# Design review: a nanobody against a bacterial VapC toxin

The target's only cysteine sat at the end of a helix in the binding site, which also took in charged helical surfaces and a glycine-rich loop. That target was a bacterial VapC family toxin from a type II toxin-antitoxin system, and the binder was a 123-residue nanobody (VHH). All structures and outcomes here were computed rather than measured.

Target sequence: MIVLDASAAIDYLVDGGERGDWVRERLPRGAGLAAPHVIDLEVVSGLRRLLACADVTRRQAENGLTDFGELHLTRYPMTIFLDRIWRLRTMLTPYDAAYVALGEALGSPLLTTDARLQAHGHRAAIVAFPG

Starting binder: QVQLQESGGGLVQAGGSLRLSCAASGRTSSLHAMGWFRQAPGKEREFVTAIALEDGETNYADSVKGRFTISRDNAKNTAYLQMNSLKPEDTAVYYCAGYASDGDTYPKRKRYWGQGTQVTVSS

Computed backbone of the complex, before any changes:
Amino acid sequence: MIVLDASAAIDYLVDGGERGDWVRERLPRGAGLAAPHVIDLEVVSGLRRLLACADVTRRQAENGLTDFGELHLTRYPMTIFLDRIWRLRTMLTPYDAAYVALGEALGSPLLTTDARLQAHGHRAAIVAFPG
Amino acid sequence: QVQLQESGGGLVQAGGSLRLSCAASGRTSSLHAMGWFRQAPGKEREFVTAIALEDGETNYADSVKGRFTISRDNAKNTAYLQMNSLKPEDTAVYYCAGYASDGDTYPKRKRYWGQGTQVTVSS
């Protein structure tokens, strides 16, 4: 079981370089991906932002969204984690804290391409792209 | 392996207009879009606008919508930025950006930058 954050999902979906390759090499085969439900909106928002700045083409963004829909991803509601998210508020945004809280609860590593999530003060194992 | 050259910057009074050009050379067939960023003194470089070269779809930062218009001439590998109703807040170095990628799935993406051209809007 691996918790997938939005940065890693986006790089998995639309990056053919080192970041995307790094994520694709670490995804489990078959079942075993987890995320907060909010990942759906974060992925759409990230693809929209990349398209608006011309970092991807429309076809690339649309292919990415299709591929995201095909991921075997177990989504979790965040209501039962609100107290933990709140306690992390001094170190992490609520969006980042949601992924960390899920990783703590599942005893599962959090896969990210955003190294800032390696902050102290939580118990989630962070697997971050070393760039 | 794409070179970008801006031209057309200068000094203009508030309310005035300028037209910037950006000529692309080299392996331009890999470009899917061209655009403009700007950087004011002491600030980060920010997106201004981009145009998709295949279908001409445009996007603009909110701060320039209605005043700036991007266009392209694919035969000349050139993008243009028409800047109207200029404000002192538009003062910045304007950088042309070129966007390349190598496919529709898991693309290897690359961005090219020009040298920049100064635009100064006096009050």

Numbering runs sequentially along each chain, not by an antibody scheme. Each trial made substitutions in the best binder so far, called the parent sequence, and was compared with it.

1. The p.Lys108Arg variant showed essentially unchanged predicted binding. In CDR3, the lysine had rested against target Gly16. Arginine kept that contact and the positive charge, and added a hydrogen bond to the glycine's backbone. The extra bond brought no evident benefit, and the lysine stayed.

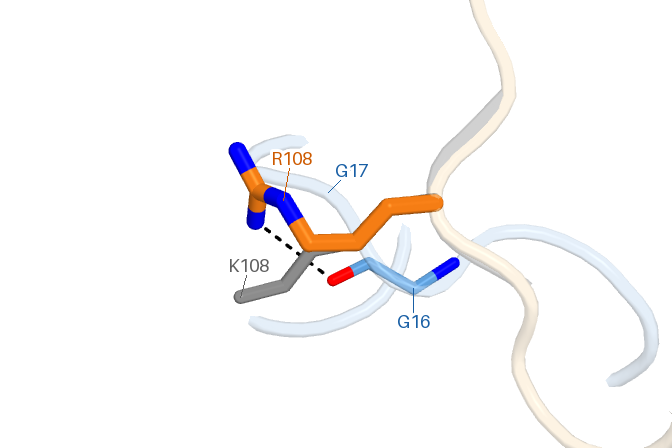
The p.Lys108Arg substitution near target Gly16 and Gly17, with the old side chain gray, the new one orange and target residues blue. Throughout, dashed lines are the polar contacts of just the one model drawn; the text follows the consensus of the predictions, so the two can differ.

2. Against the target, the form with p.Pro107Leu and p.Arg111Asn was predicted to perform far worse than the parent sequence. In CDR3, Pro107 had touched target Val14 and Gln60 and shared a backbone hydrogen bond with target Gly16, while Arg111 paired with target Asp55. The variant could not be placed reliably and was dropped. Losing either the proline's rigidity or the salt bridge might have been responsible.

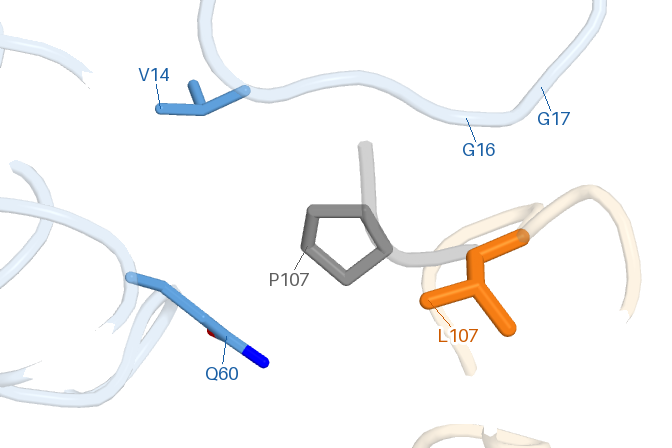
The p.Pro107Leu substitution, overlaid on the earlier pose, with target Val14, Gly16 and Gln60.

3. The takeaway for p.Ala50Asp with p.Lys108Asn was that predicted binding deteriorated sharply. Ala50 in CDR2 had only grazed target Ala54, and Lys108 had lain against target Gly16. Aspartate may have put a charge where there was little room or water for it, but no dependable pose emerged to separate the two effects. Neither substitution was kept.

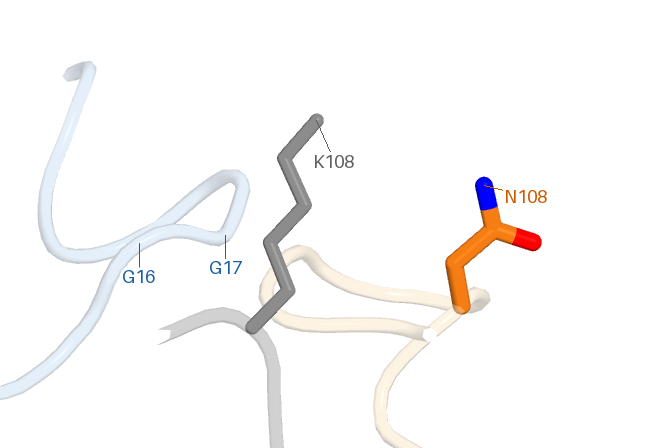
The p.Lys108Asn substitution, overlaid on the earlier pose, beside target Gly16 and Gly17.

4. The binder with p.Asp55Tyr and p.Tyr106Asp was predicted to underperform the parent sequence by a wide margin. The binder's Asp55, in CDR2, had formed a salt bridge with target Arg58, and its CDR3 Tyr106 had leaned on target Leu13 and Arg24. The pair removed both a charge partner and an aromatic surface, but an uncertain pose left the cause open. Both were discarded.

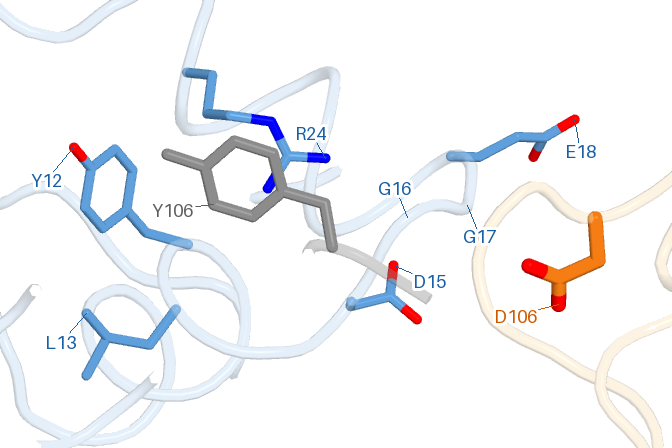
The p.Tyr106Asp substitution, overlaid on the earlier pose, near target Leu13, Asp15, Glu18 and Arg24.

5. There was reason to expect that p.Ala33Met with p.Ser101Thr made binding much weaker. Ala33 in CDR1 had brushed target Ala54, and Ser101 in CDR3 had hydrogen-bonded to target Gln60. Both replacements were bulkier, so crowding was plausible, though there was no trustworthy pose to confirm it. The parent sequence stood.

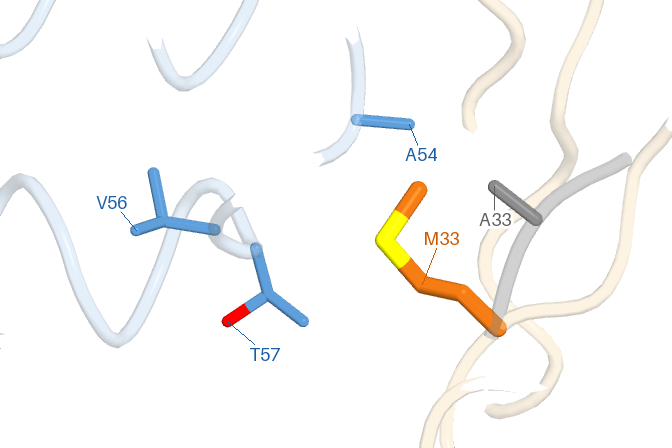
The p.Ala33Met substitution with target Ala54, Val56 and Thr57.

6. Once p.Tyr99Ala and p.Tyr106Lys were introduced, the modelled interaction strengthened. In CDR3, Tyr99 had bonded to the backbone of target Cys53 and pressed on target Ala54, which alanine scarcely reached. Lys106 gave up the tyrosine's contact with target Leu13, still met target Arg24, and gained a backbone hydrogen bond with target Gly16 and a salt bridge with target Asp67. The binder's Glu54 lost its bridge to target Arg59. The new charge pair may have outweighed the losses, but neither substitution was tested alone. Both were carried forward.

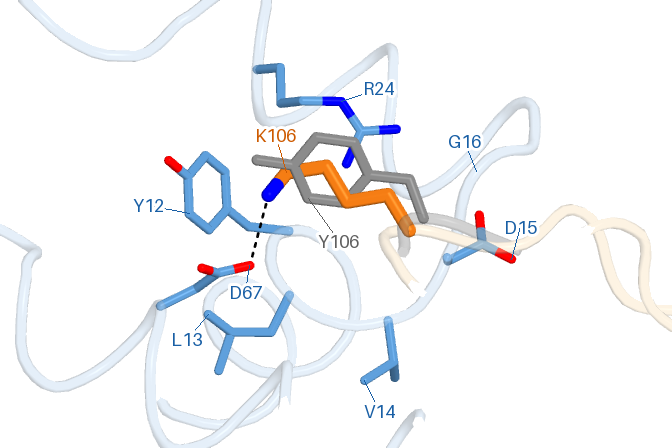
The p.Tyr106Lys substitution with target Leu13, Gly16, Arg24 and Asp67.

7. The p.Thr105Asn variant showed better predicted binding. Threonine at this CDR3 position had already hydrogen-bonded to target Asn63. Asparagine kept the bond and also settled against that residue, suggesting that its longer polar side chain reached the helix more comfortably. This variant became the parent sequence.

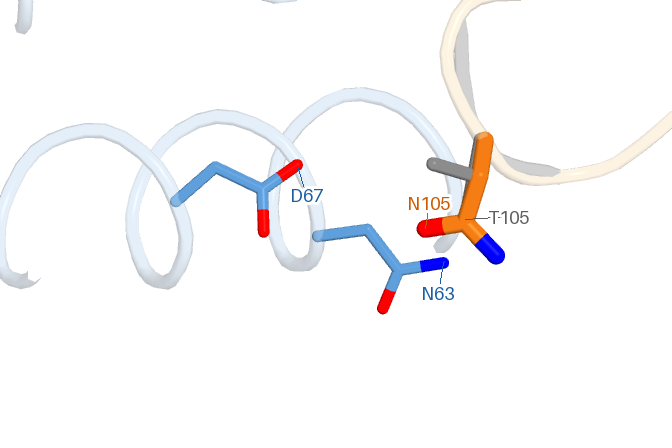
The p.Thr105Asn substitution beside target Asn63 and Asp67.

8. Against the target, the form with p.Asn59Leu and p.Arg109Lys performed far worse than the parent sequence in the prediction. In CDR2, Leu59 kept the contact with target Ala52 and added target Ala54. In CDR3, Lys109 preserved the arginine's bond to the target Val14 backbone and its bridge to target Asp15, but lay against target Asp55 instead of Val56. The binder's Asn105 also let go of target Asn63. These modest changes did not fully explain so large a loss. The pair was dropped.

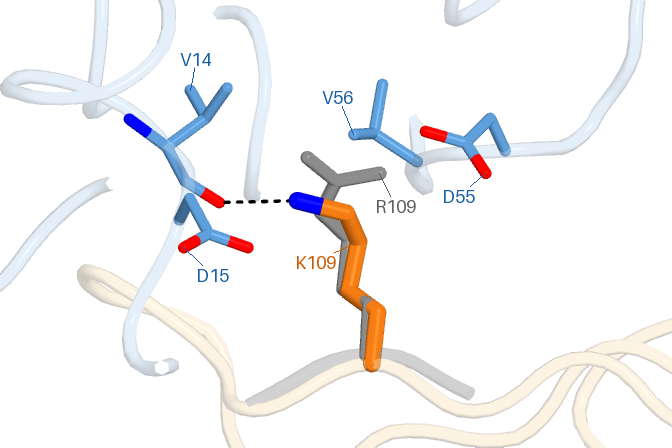
The p.Arg109Lys substitution with target Val14, Asp15, Asp55 and Val56.

9. For p.Asn105Ser with p.Arg109Tyr, the takeaway was that computed binding deteriorated. Ser105 made no lasting contact with the target. Tyr109 lost the bridge to target Asp15, although it spread onto target Leu50 and Asp55 and formed backbone bonds with target Val14 and Gly16. The binder shifted, gaining contacts at target Ala54 and Asp55. Its own Asp55 and Glu57 lost their bridges to target Arg58, and its Gly103 lost a backbone bond to target Gln60. The gains apparently did not repay these losses, and neither substitution was kept.

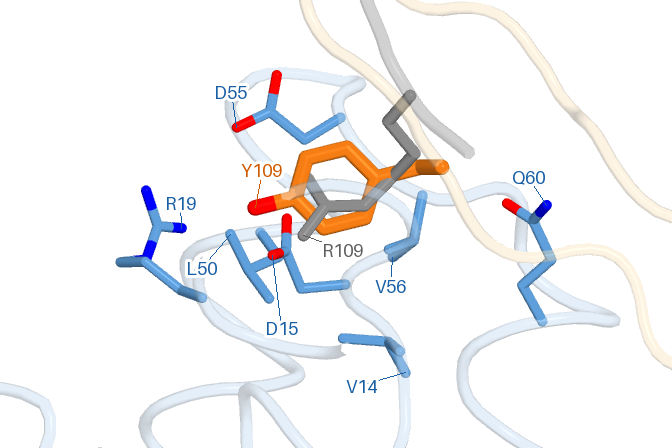
The p.Arg109Tyr substitution with target Val14, Asp15, Leu50, Asp55 and Val56.

10. The binder with p.Lys108Trp was predicted to fall far short of the parent sequence. Where lysine had touched only target Gly16, tryptophan also reached target Val14, Asp15 and Arg24 and bonded to the target Leu13 backbone. The pose shifted, breaking the same links to target Arg58 and Gln60 as in trial 9. The large ring seemed to fit only by displacing the rest of the binder, and it was rejected.

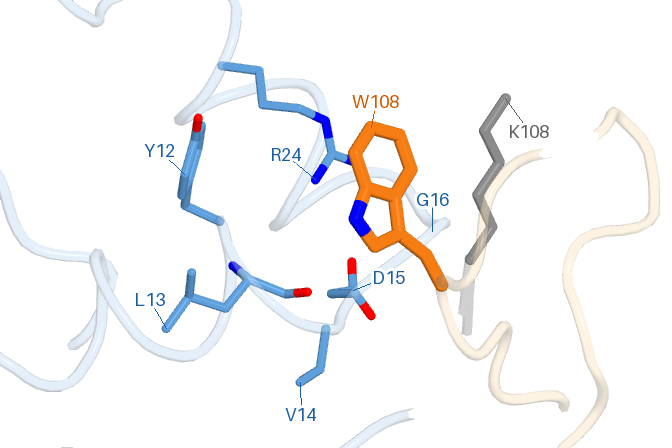
The p.Lys108Trp substitution, with the old binder overlaid on the new pose, near target Leu13, Val14, Asp15, Gly16 and Arg24.

11. There was reason to expect that p.His32Ser made binding far weaker. His32 in CDR1 had hydrogen-bonded to the backbone of target Ala54 while resting on target Val56 and Thr57. Serine was probably too small to do both jobs, although its placement was too uncertain to show this. Histidine was retained.

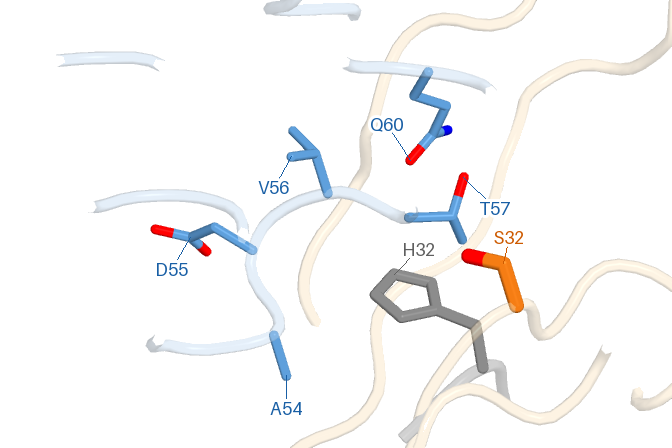
The p.His32Ser substitution with target Ala54, Val56 and Thr57.

12. Once p.His32Glu was introduced, the predicted interaction weakened greatly, again without a reliable pose. Glutamate had more reach than serine, but it lacked a ring and, when charged, could not donate a hydrogen bond. Together, the two results suggested that the target's Ala54 to Thr57 loop suited histidine's combination of flat shape and hydrogen bonding. The parent sequence stood.

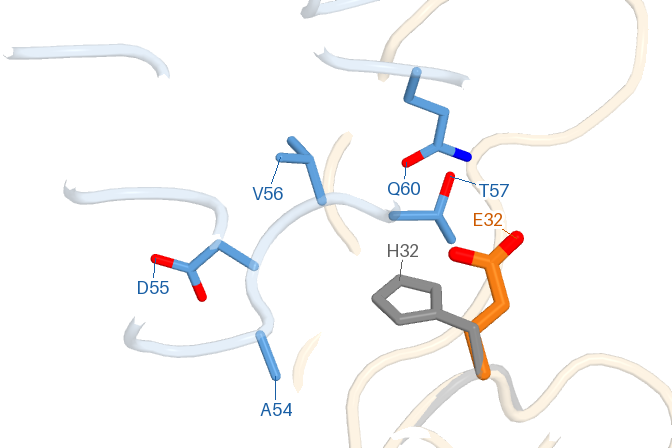
The p.His32Glu substitution, overlaid on the earlier pose, near target Ala54, Asp55, Val56 and Thr57.

13. The variant with p.Glu54Gln and p.Arg109Trp showed much poorer predicted binding. Neither residue at CDR2 position 54 held a consistent contact. Trp109 behaved much like the earlier tyrosine, covering target Val14, Leu50, Asp55 and Val56 but forfeiting the bridge to target Asp15. The binder moved and again lost links to target Arg58 and Gln60. That pointed toward position 109 without isolating it, and both substitutions were dropped.

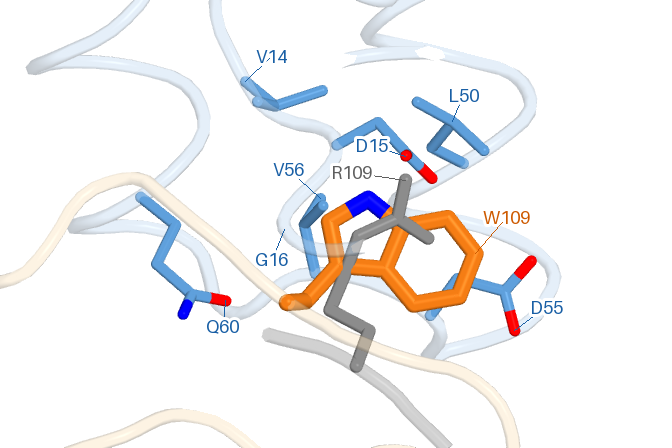
The p.Arg109Trp substitution with target Val14, Asp15, Leu50, Asp55 and Val56.

14. Against the target, the form with p.Glu57Tyr and p.Asn105Thr was predicted to perform on a par with the parent sequence. In CDR2, Tyr57 exchanged a salt bridge with target Arg58 for a glancing touch, and the restored Thr105 only skimmed target Asn63 and Asp67. The binder's Asn59 gained a bond to the target Ala52 backbone, which may have compensated. Neither replaced residue appeared indispensable, but the parent sequence was kept.

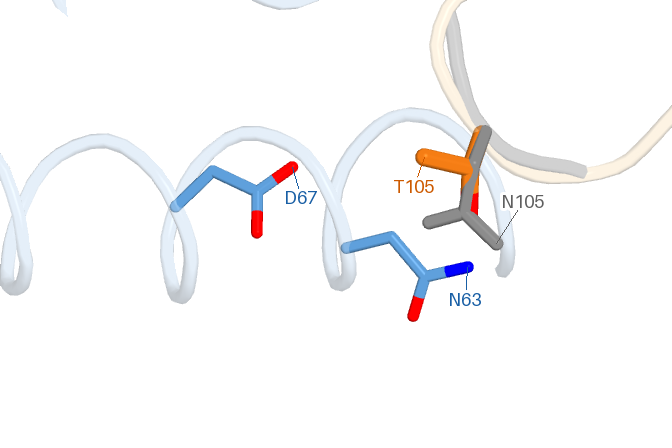
The p.Asn105Thr substitution beside target Asn63 and Asp67.

15. The takeaway for p.Arg109Ser was a steep decline in predicted binding. Ser109 hydrogen-bonded to target Asp55 and made backbone bonds with target Val14 and Gly16, but the bridge to target Asp15 disappeared. The pose slid, once more sacrificing links to target Arg58 and Gln60. This lone substitution showed that Arg109 mattered in the model, perhaps because its long side chain and broad charged tip helped orient the binder. Arginine stayed.

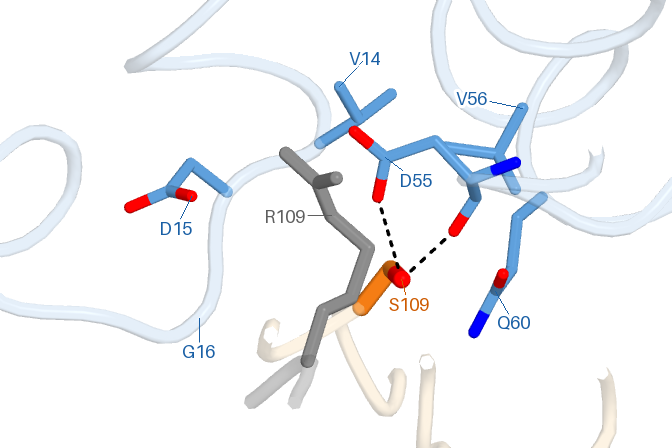
The p.Arg109Ser substitution with target Val14, Asp15, Gly16 and Asp55.

16. The binder with p.Ala52Phe and p.Lys108Arg was predicted to outbind the parent sequence. In CDR2, alanine had made no regular contact, whereas Phe52 covered the nonpolar target Leu51 and Ala54. Arg108 lay against target Gly16, as lysine had. The binder's Glu54 regained its bridge to target Arg59, and its Asn59 bonded to the backbones of target Leu51 and Ala52, while its Asp55 lost the bridge to target Arg58. Because p.Lys108Arg alone had been neutral in an earlier parent sequence, phenylalanine was the likelier contributor. Both were carried forward.

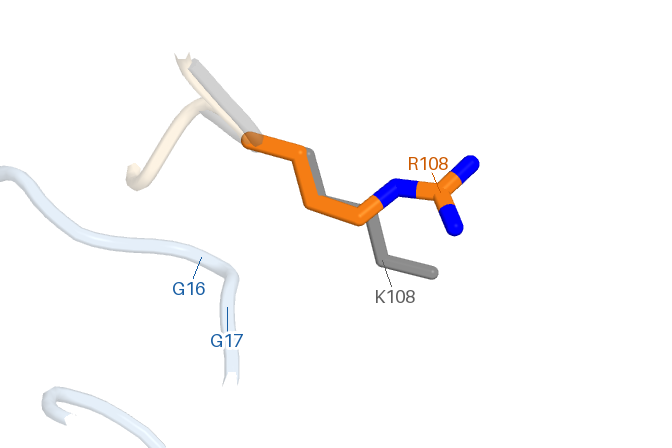
The p.Lys108Arg substitution beside target Gly16 and Gly17.

17. There was reason to expect that p.Glu54Lys with p.Arg111Tyr made binding much weaker. Reversing the charge at binder position 54 removed the bridge to target Arg59. Tyr111 kept the bond to the target Cys53 backbone but could only rest against target Asp55, which now paired with the binder's Arg109. That replacement bridge apparently did not offset the lost charge pairs, and neither substitution was kept.

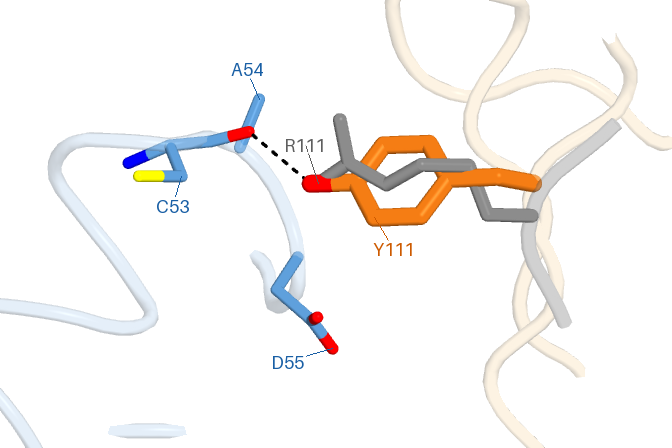
The p.Arg111Tyr substitution with target Cys53, Ala54 and Asp55.

The best design came from trial 16 and carried p.Ala52Phe, p.Tyr99Ala, p.Thr105Asn, p.Tyr106Lys and p.Lys108Arg. It was predicted to bind far better than the starting binder, and its interface was modelled with confidence.

Final binder: QVQLQESGGGLVQAGGSLRLSCAASGRTSSLHAMGWFRQAPGKEREFVTAIFLEDGETNYADSVKGRFTISRDNAKNTAYLQMNSLKPEDTAVYYCAGAASDGDNKPRRKRYWGQGTQVTVSS

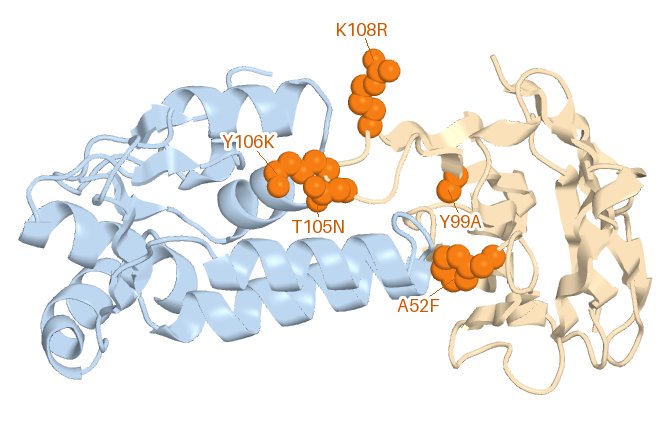
The whole final complex, with the target pale blue, the binder pale orange and side chains that differ from the start as orange spheres.

The predictions favored, most clearly, a binder with histidine at 32 against the target's Ala54 to Thr57 loop and arginine at 109 between target Val14 and Val56. Arg109 no longer bridged to target Asp15 in the final model, so its value probably went beyond that charge pair. Asparagine at 105 helped when introduced, but held no steady contact in the final model.

On the less direct evidence of paired substitutions, they favored an aromatic side chain at 52 over target Leu51 and Ala54, proline at 107 beside the glycine-rich loop, and small residues at 33, 50 and 101. The preferred design also matched charges, with binder Lys106 and Arg111 facing target Asp67 and Asp55, and binder Glu54 and the untested Asp104 facing target Arg59.

The predictions argued against replacing His32 or Arg109, removing several charge pairs together, or putting tryptophan at 108, where lysine and arginine both served. Added local contact did not pay when it moved the binder out of its pose.